# Fitting a minibinder to Desulfurococcus inositol monophosphatase

This site mixed greasy side chains, exposed backbone and charged residues across helices, strands and loops. A binder had to cover the hydrophobic surface without leaving the nearby polar groups unpartnered. The target was inositol monophosphatase from Desulfurococcus, and the binder was a 64-residue minibinder. All structures and binding outcomes here were predictions, with no affinity measurements behind them.

Target sequence: MHVDSSIVDASRRILAGLKTLLREHYGDAYYGNVVGEGVSGDVTRRIDLLAEEYVVEEFSRAGFNTWVISEEKGVYKLRERAEYIVLLDPLDGSLNYASQIPFSSVSIAVYKASDPPPLLHEAIYGVVASIFSDIQVEYVNGKVLYNGRVFEQRAGKNTGFKVASIYFDSVEELSILRDMFMNHTGGFKLRVMGSAALEATLAALGLIDYFISLTGRLRNTDVALAVATAERLGGRVLVDPPLSNLRVDGVKILRRLAIGSSRDAFMEELRNRWFSGG

Starting binder: SEEQRRAINEAFSEALEILRRSEGRGGISDDDLLAAVVTVFRAFNADEPNPDVYVSPAAVARDR

Folding the sequences together gives this model.
């Protein structure tokens, strides 16, 4: 029998247990029921609370000096002082989960506690794991692991088209997107699958070309791993508010996020339109 | 690709019309948002057998 030798080992054990718990309750209408709203204003379902309580309790039992910042209830100070901060989305895509659409994920990011608090992209460990497939992406010790294998550089694709995950929900956003696509001649294929954590992570790896969220409802808990991964692999992260303003001291709203390639004309136009004064 | 660009531009026009009408009725409903998203995405994905398959209705619901 081995005790957890590190916060990373604890995080991996807790993730495995959480995946088992989520798979056990899949399709149970009782756990899909809405019971309130989270700290960010999103709907909270009973399964979200069960998952959050599981992770928080397991970090408490692991015994590291940890504070947990979680999507549903915000900050848990498990010890008087923190050596580590855990940024948690225990179930990303909970409506998919409740609807039996098998595209949802878990996001855990671990930071060394500091004063001032660490920035969003400064995780020492992170993971995004699909609940219903074997896809698991970790950031650990300055390396990105895709399903346990070192992922050394952002994937290159030569498929003749670009794959983009794009979230928008207003006339203004759609109007600007029209202008942008009319200015670019490459072939695009569009997706919106309902787990921002998983979609942003795939973009950070370059397995899809873009992740773009313009809705003003994206949270730091959704994308911490994807941001760290994109930074490590030499991708481009466009975010509003800028990364220098995104301290890990609570659940934070990101007005806009785009992840893609560092040398990309479409990304540069995104920057010009939504991520700069002009 | 000129044909494709024209089709995409027309899809944007149609989707904008859907959203503007919905806004005029007191706010963009989830159903109208889904219709607009599907309209645009279908044009980009038109060479797929089922071009709508990559738009999850749950993903456009704003109570995620």
């Amino acid at each position: 029998m081995h005790v957890d030798s590190s916060i990373v080992d604890a995080s991996r054990r807790i993730l495995a247990g959480l995946k088992t718990l989520l798979r056990e309750h899949y399709g149970d209408a009782y756990y899909g029921n809405v019971v309130g709203e989270g700290v960010s204003g999103d709907v909270t379902r009973r399964i979200d609370l069960l998952a959050e309580e599981y992770v928080v309790e397991e970090f408490s039992r692991a015994g590291f000096n940890t504070w947990v910042i979680s999507e549903e209830k915000g900050v848990y100070k498990l010890r008087e002082r923190a050596e580590y901060i855990v940024l948690l989305d225990p179930l990303d895509g909970s409506l998919n989960y409740a609807s039996q659409i098998p595209f949802s994920s878990v996001s855990i990011a671990v930071y060394k506690a500091s004063d001032p608090p660490p920035l969003l992209h400064e995780a020492i460990y992170g993971v995004v794991a699909s609940i219903f497939s074997d896809i698991q992406v970790e950031y650990v010790n300055g390396k990105v692991l895709y399903n346990g294998r070192v992922f050394e550089q952002r994937a290159g694709k030569n498929t003749g088209f670009k794959v983009a995950s794009i979230y928008f929900d207003s006339v203004e956003e759609l109007s600007i997107l029209r202008d942008m696509f009319m200015n670019h001649t490459g072939g695009f294929k569009l997706r919106v699958m309902g787990s921002a954590a998983l979609e942003a992570t795939l973009a950070a790896l370059g397995l899809i070309d873009y992740f773009i969220s313009l809705t003003g409802r994206l949270r730091n808990t959704d994308v911490a791993l994807a941001v760290a991964t994109a930074e490590r692999l030499g991708g481009r992260v466009l975010v509003d508010p800028p990364l220098s303003n995104l301290r890990v001291d609570g659940v934070k709203i990101l007005r806009r996020l785009a992840i893609g390639s560092s040398r990309d004309a479409f990304m540069e136009e995104l920057r010009n339109r939504w991520f700069s004064g002009g | 690709s000129e044909e494709q660009r024209r089709a995409i531009n027309e899809a944007f026009s149609e989707a904008l019309e859907i959203l503007r009408r919905s806004e005029g009725r007191g706010g963009i409903s989830d159903d109208d948002l889904l219709a607009a998203v599907v309209t645009v995405f279908r044009a980009f994905n038109a060479d797929e057998p089922n071009p709508d398959v990559y738009v999850s209705p749950a993903a456009v619901a704003r109570d995620r």

Each step edited the working design, meaning the best binder up to that point. Edited positions always belong to the binder.

## 1. Y54F

Loop residue Y54 lay against target R191 and made a backbone hydrogen bond with target V192. Placed in the working design, Y54F left predicted binding about where it was. Phenylalanine kept both interactions, suggesting that the hydroxyl contributed little. The edit was not kept.

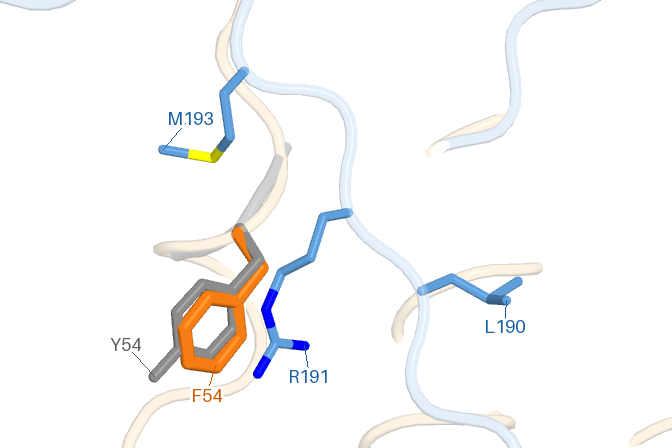
Y54F near target L190, R191 and M193, with the old side chain gray, the new one orange and target residues blue. Throughout, dashed lines are the polar contacts of just the one model drawn; the discussion ignores those that don't recur across predictions.

## 2. R5D+F44L

R5, in helix 1, hydrogen-bonded to the target backbone at M182 and H184. F44, in helix 2, nestled against target F181, F188 and L190. Against the working design, the pair likely lost heavily on predicted binding and was dropped. No reliable bound arrangement emerged. Leucine may have underfilled the aromatic patch, while aspartate could not replace arginine as a hydrogen-bond donor.

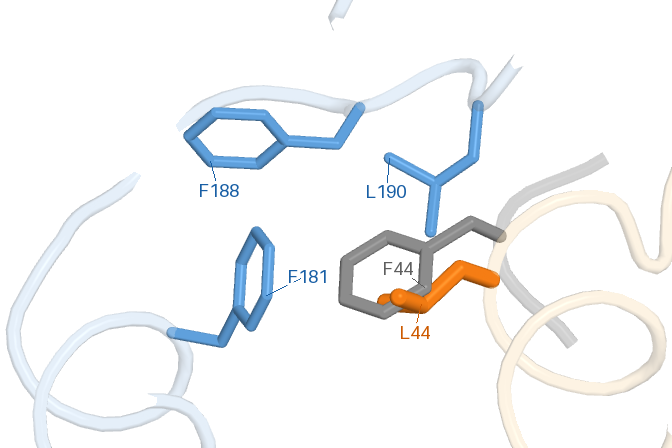
F44L beside target F181, F188 and L190.

## 3. R5L+N9R

R5 held its backbone hydrogen bonds, while N9, a turn along, hydrogen-bonded to target R178 and touched M182. This pair greatly weakened the predicted interaction and was discarded. L5 touched target T185 and R9 still reached M182, but R178 lost its hydrogen bonds from binder positions 9 and 13 and sat near binder R20. Crowding positive charge around R178 was a plausible cause.

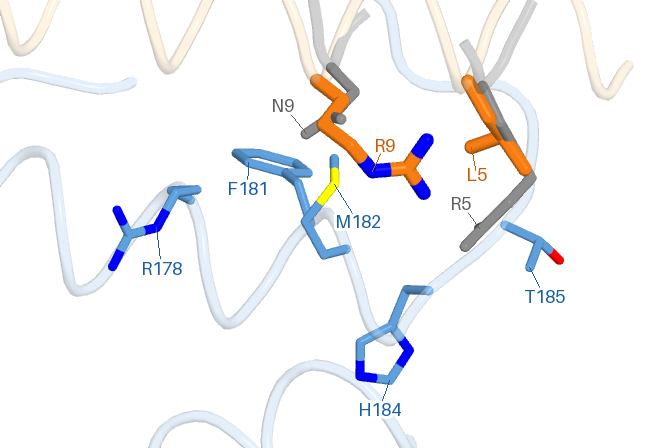
R5L+N9R with target R178, F181, M182, H184 and T185.

## 4. F44I+N45W

F44 covered the target's F181/F188/L190 patch, and neighboring N45 hydrogen-bonded to the L190 backbone. After these edits, the target was expected to be bound far worse, so neither stayed. The binder's placement became uncertain. Isoleucine lacked the flat ring, and bulky tryptophan probably could not reproduce the small amide's hydrogen bond.

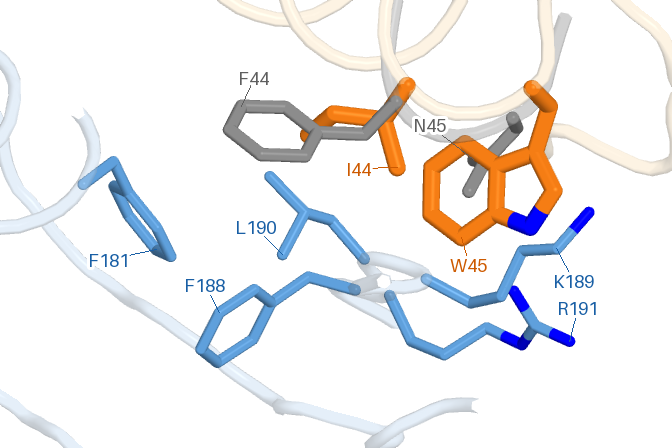
F44I+N45W, overlaid on the earlier pose, with target F181, F188, K189, L190 and R191.

## 5. L19N+D47Q

L19, in helix 1, contacted target V171 and L174, and loop residue D47 formed a salt bridge with target K189. The pair shifted modelled binding sharply for the worse and was rejected. There was no trustworthy complex to inspect. Putting an amide against hydrophobic surface and neutralizing a salt-bridge partner could each have hurt.

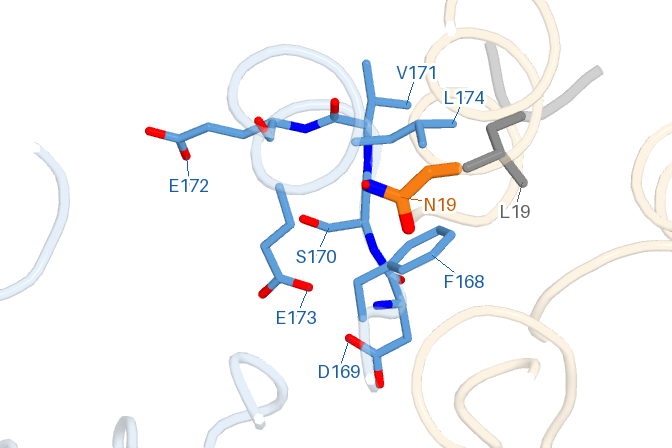
L19N, overlaid on the earlier pose, beside target residues F168 through L174.

## 6. F44S+E48S

F44 sat on its hydrophobic patch, and loop residue E48 also paired with target K189. Against the working design, the double serine was a predicted loser by a wide margin and was dropped. Again, no dependable binding geometry appeared. Leucine, isoleucine and serine at 44 had now all accompanied large losses, hinting that the ring mattered, although each came with another edit.

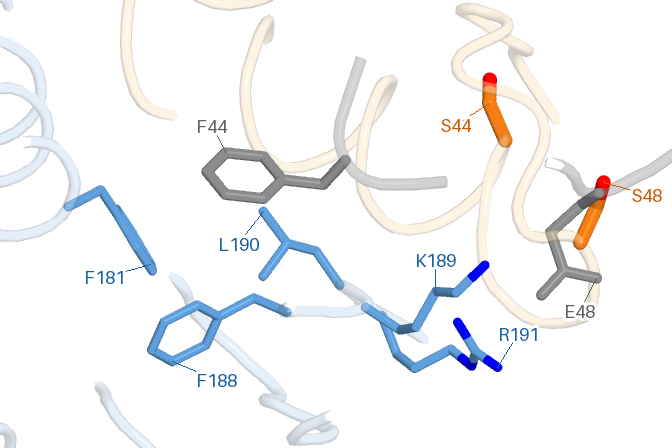
F44S+E48S, overlaid on the earlier pose, with target F181, F188, K189, L190 and R191.

## 7. S13D

S13, in helix 1, hydrogen-bonded to target R178. The thing to know about S13D is that it strengthened the predicted interaction, and it entered the working design. Aspartate turned that hydrogen bond into a salt bridge. Charge complementarity probably explained the gain, which came even though binder E48 lost its bridge to target K189.

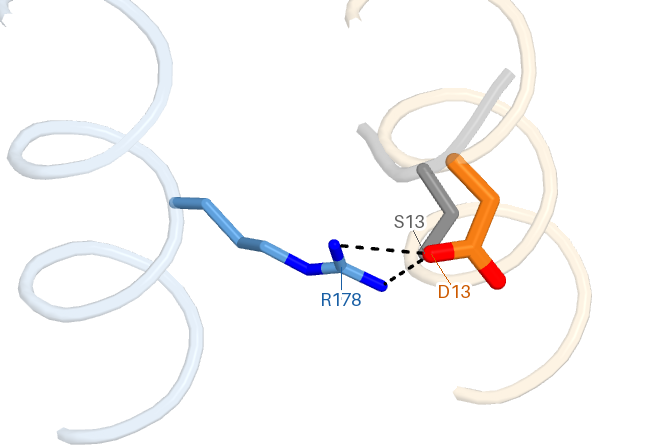
S13D facing target R178.

## 8. Y54V+A59I

Y54 lay against target R191 and M193, and A59, in the same loop, touched target V192. Following these edits, the target was predicted to be bound less well, and they were set aside. V54 kept its backbone bond and R191 contact but missed M193, while I59 still touched V192. Binder V55 lost target V192, and binder A58 lost target L95 and N96. The branched side chains may have unseated the loop.

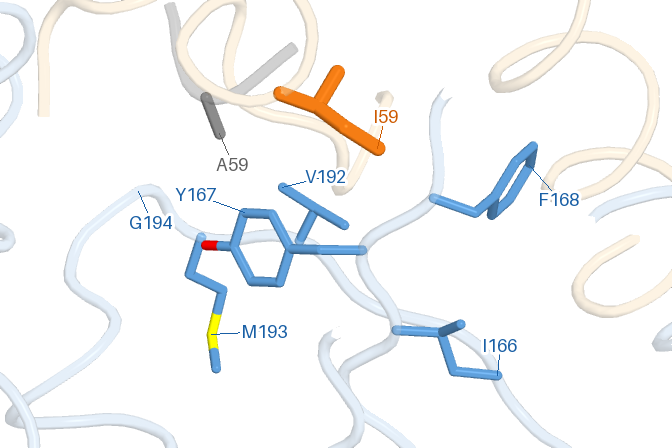
A59I among target I166, Y167, F168, V192, M193 and G194.

## 9. E23I+S56Q

E23, in helix 1, only grazed target V171. Loop residue S56 hydrogen-bonded to target N96, touched M193 and paired backbones with V192. The edits moved computed binding strongly in the unfavorable direction and were not kept. I23 settled against V171, but binder L19 and I28 lost target L174 and S170, respectively. Q56 retained the V192 and M193 interactions without the N96 bond, perhaps because it was too long.

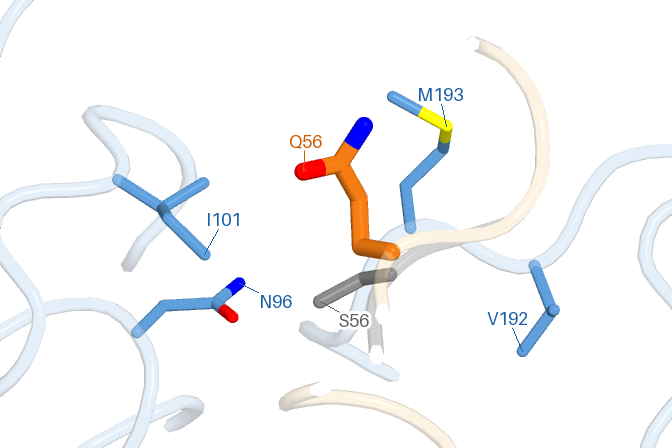
S56Q with target N96, I101, V192 and M193.

## 10. R5L+S56N

R5 touched target M182 and bonded to its backbone, while S56 linked target N96, V192 and M193. Against the working design, this pair likely won on predicted binding, and both edits were carried forward. N56 preserved serine's interactions, reached target I101 and added a hydrogen bond to the M193 backbone. L5 had no consistent partner. The shorter amide seemed to fit where glutamine had not, though neither edit was tested alone. Tolerance of R5L here also cast suspicion on N9R in step 3.

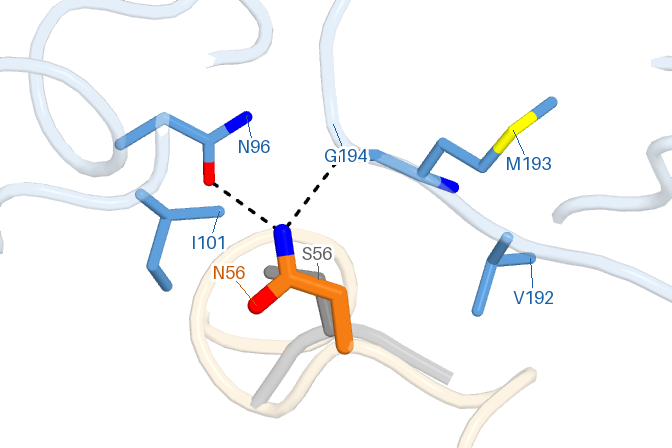
S56N with target N96, I101, V192, M193 and G194.

## 11. V37Y+F41W

In helix 2, V37 touched target F168, and F41 rested on target L190, R191 and V192. Together these edits strengthened the modelled interaction and joined the working design. Y37 extended to V192 and hydrogen-bonded to the F168 backbone. W41 added I166 and F168 to the old contacts and hydrogen-bonded to the R191 backbone. Large rings carrying hydrogen-bond donors apparently suited this blend of hydrophobic surface and exposed backbone, though the credit could not be divided.

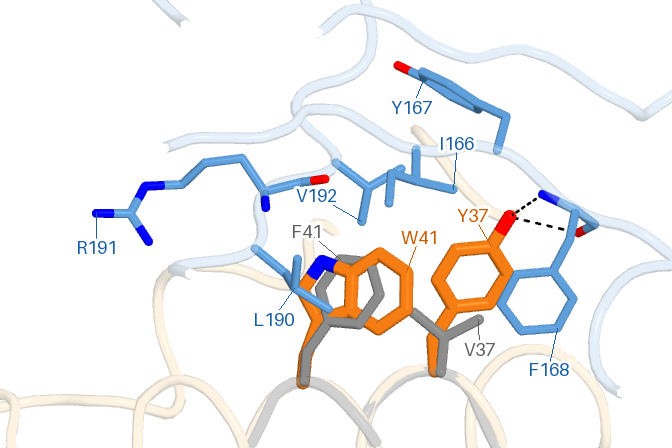
V37Y+F41W against target I166, Y167, F168, L190, R191 and V192.

## 12. L33Q+N45Q

L33, in helix 2, contacted target F168 and D169, and N45 bonded to the target's L190 backbone. With both changed, the target was expected to be held far more weakly, and the pair was discarded. The complex could not be modelled convincingly. Glutamine may have been too polar at 33, too long at 45, or both.

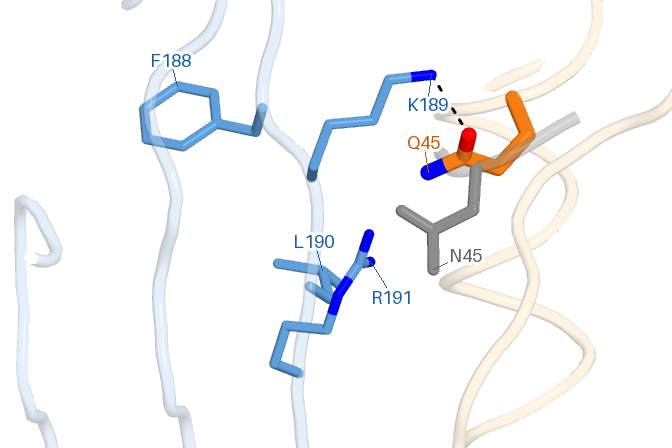
N45Q near target F188, K189, L190 and R191.

## 13. D47E+E48N

D47 and E48 both formed salt bridges with target K189. Placed in the working design, the edits shifted predicted binding unfavorably and were dropped. E47 found no lasting partner, and N48 only brushed the lysine. Losing the bridges probably mattered, and keeping the charge at 47 was not enough to preserve its pairing.

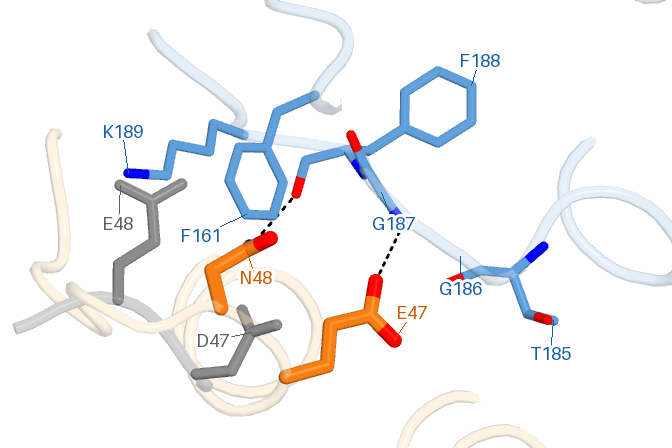
D47E+E48N, with the old binder overlaid on the new pose, near target F161, T185, G186, G187, F188 and K189.

## 14. L19F+A61Q

L19 sat against target V171 and L174, while loop residue A61 scarcely reached target L95 and R217. Against the working design, the pair likely lost on computed binding and was left out. F19 spread onto target F168, D169 and S170, and Q61 contacted L95. Helix 1, however, gained some contacts and lost others, including binder R20 with target V171. The contacts did not clearly explain the decline.

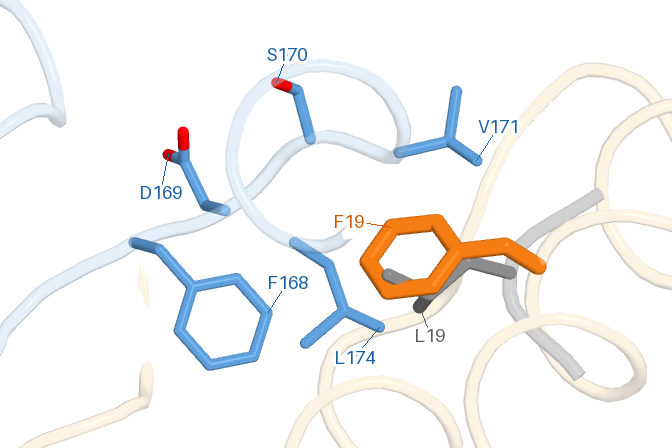
L19F beside target F168, D169, S170, V171 and L174.

## 15. N9Y+Y37H

N9 hydrogen-bonded to target R178 and touched M182, while Y37 spanned target F168 and V192. These edits greatly weakened the predicted interaction and were rejected. Y9 kept M182 but lost the R178 bond, as R9 had. H37 still bonded to the F168 backbone but no longer reached V192. Either loss could have contributed.

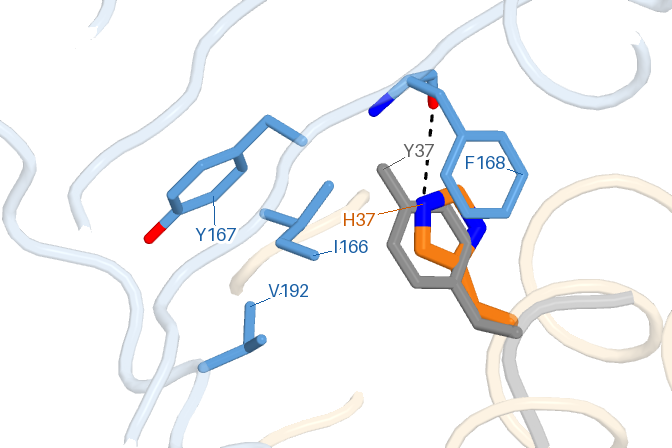
Y37H with target I166, Y167, F168 and V192.

## The resulting design

The best design carried R5L+S13D+V37Y+F41W+S56N. It was predicted to bind far better than the starting binder, with a confidently modelled interface.

Final binder: SEEQLRAINEAFDEALEILRRSEGRGGISDDDLLAAYVTVWRAFNADEPNPDVYVNPAAVARDR

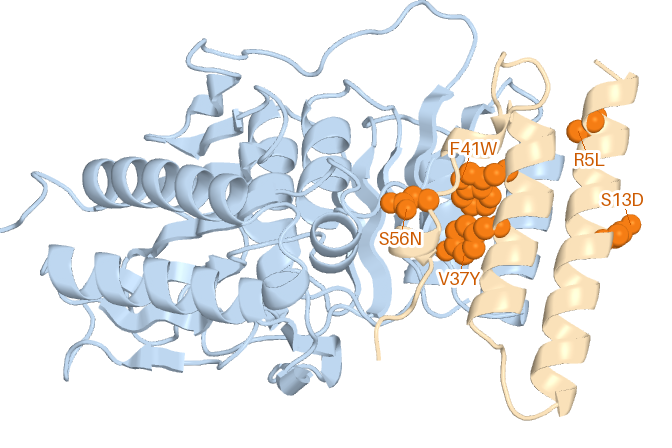
The final complex, with the target pale blue, the binder pale orange and side chains differing from the start as orange spheres.

## What this target wants

Along binder helix 1, the predictions favored a small amide at 9 and an acid at 13, both facing target R178. Hydrophobic F12, L16 and L19 covered the adjoining target helix, though only position 19 was varied.

In helix 2, they favored donor-bearing aromatics at 37 and 41 over target F168 and V192, with L33 alongside, phenylalanine at 44 and asparagine at 45. In the binder's tail, the preferred designs kept D47 and E48 beside target K189, an aromatic at 54 and a short polar side chain at 56, best of all asparagine.

The predictions argued against extra positive charge near target R178, shrinking F44, putting amides at 19 or 33, and stretching positions 45 or 56 to glutamine. Apart from S13D and Y54F, every edit was tested in a pair, so most of these position-specific preferences remained inferences.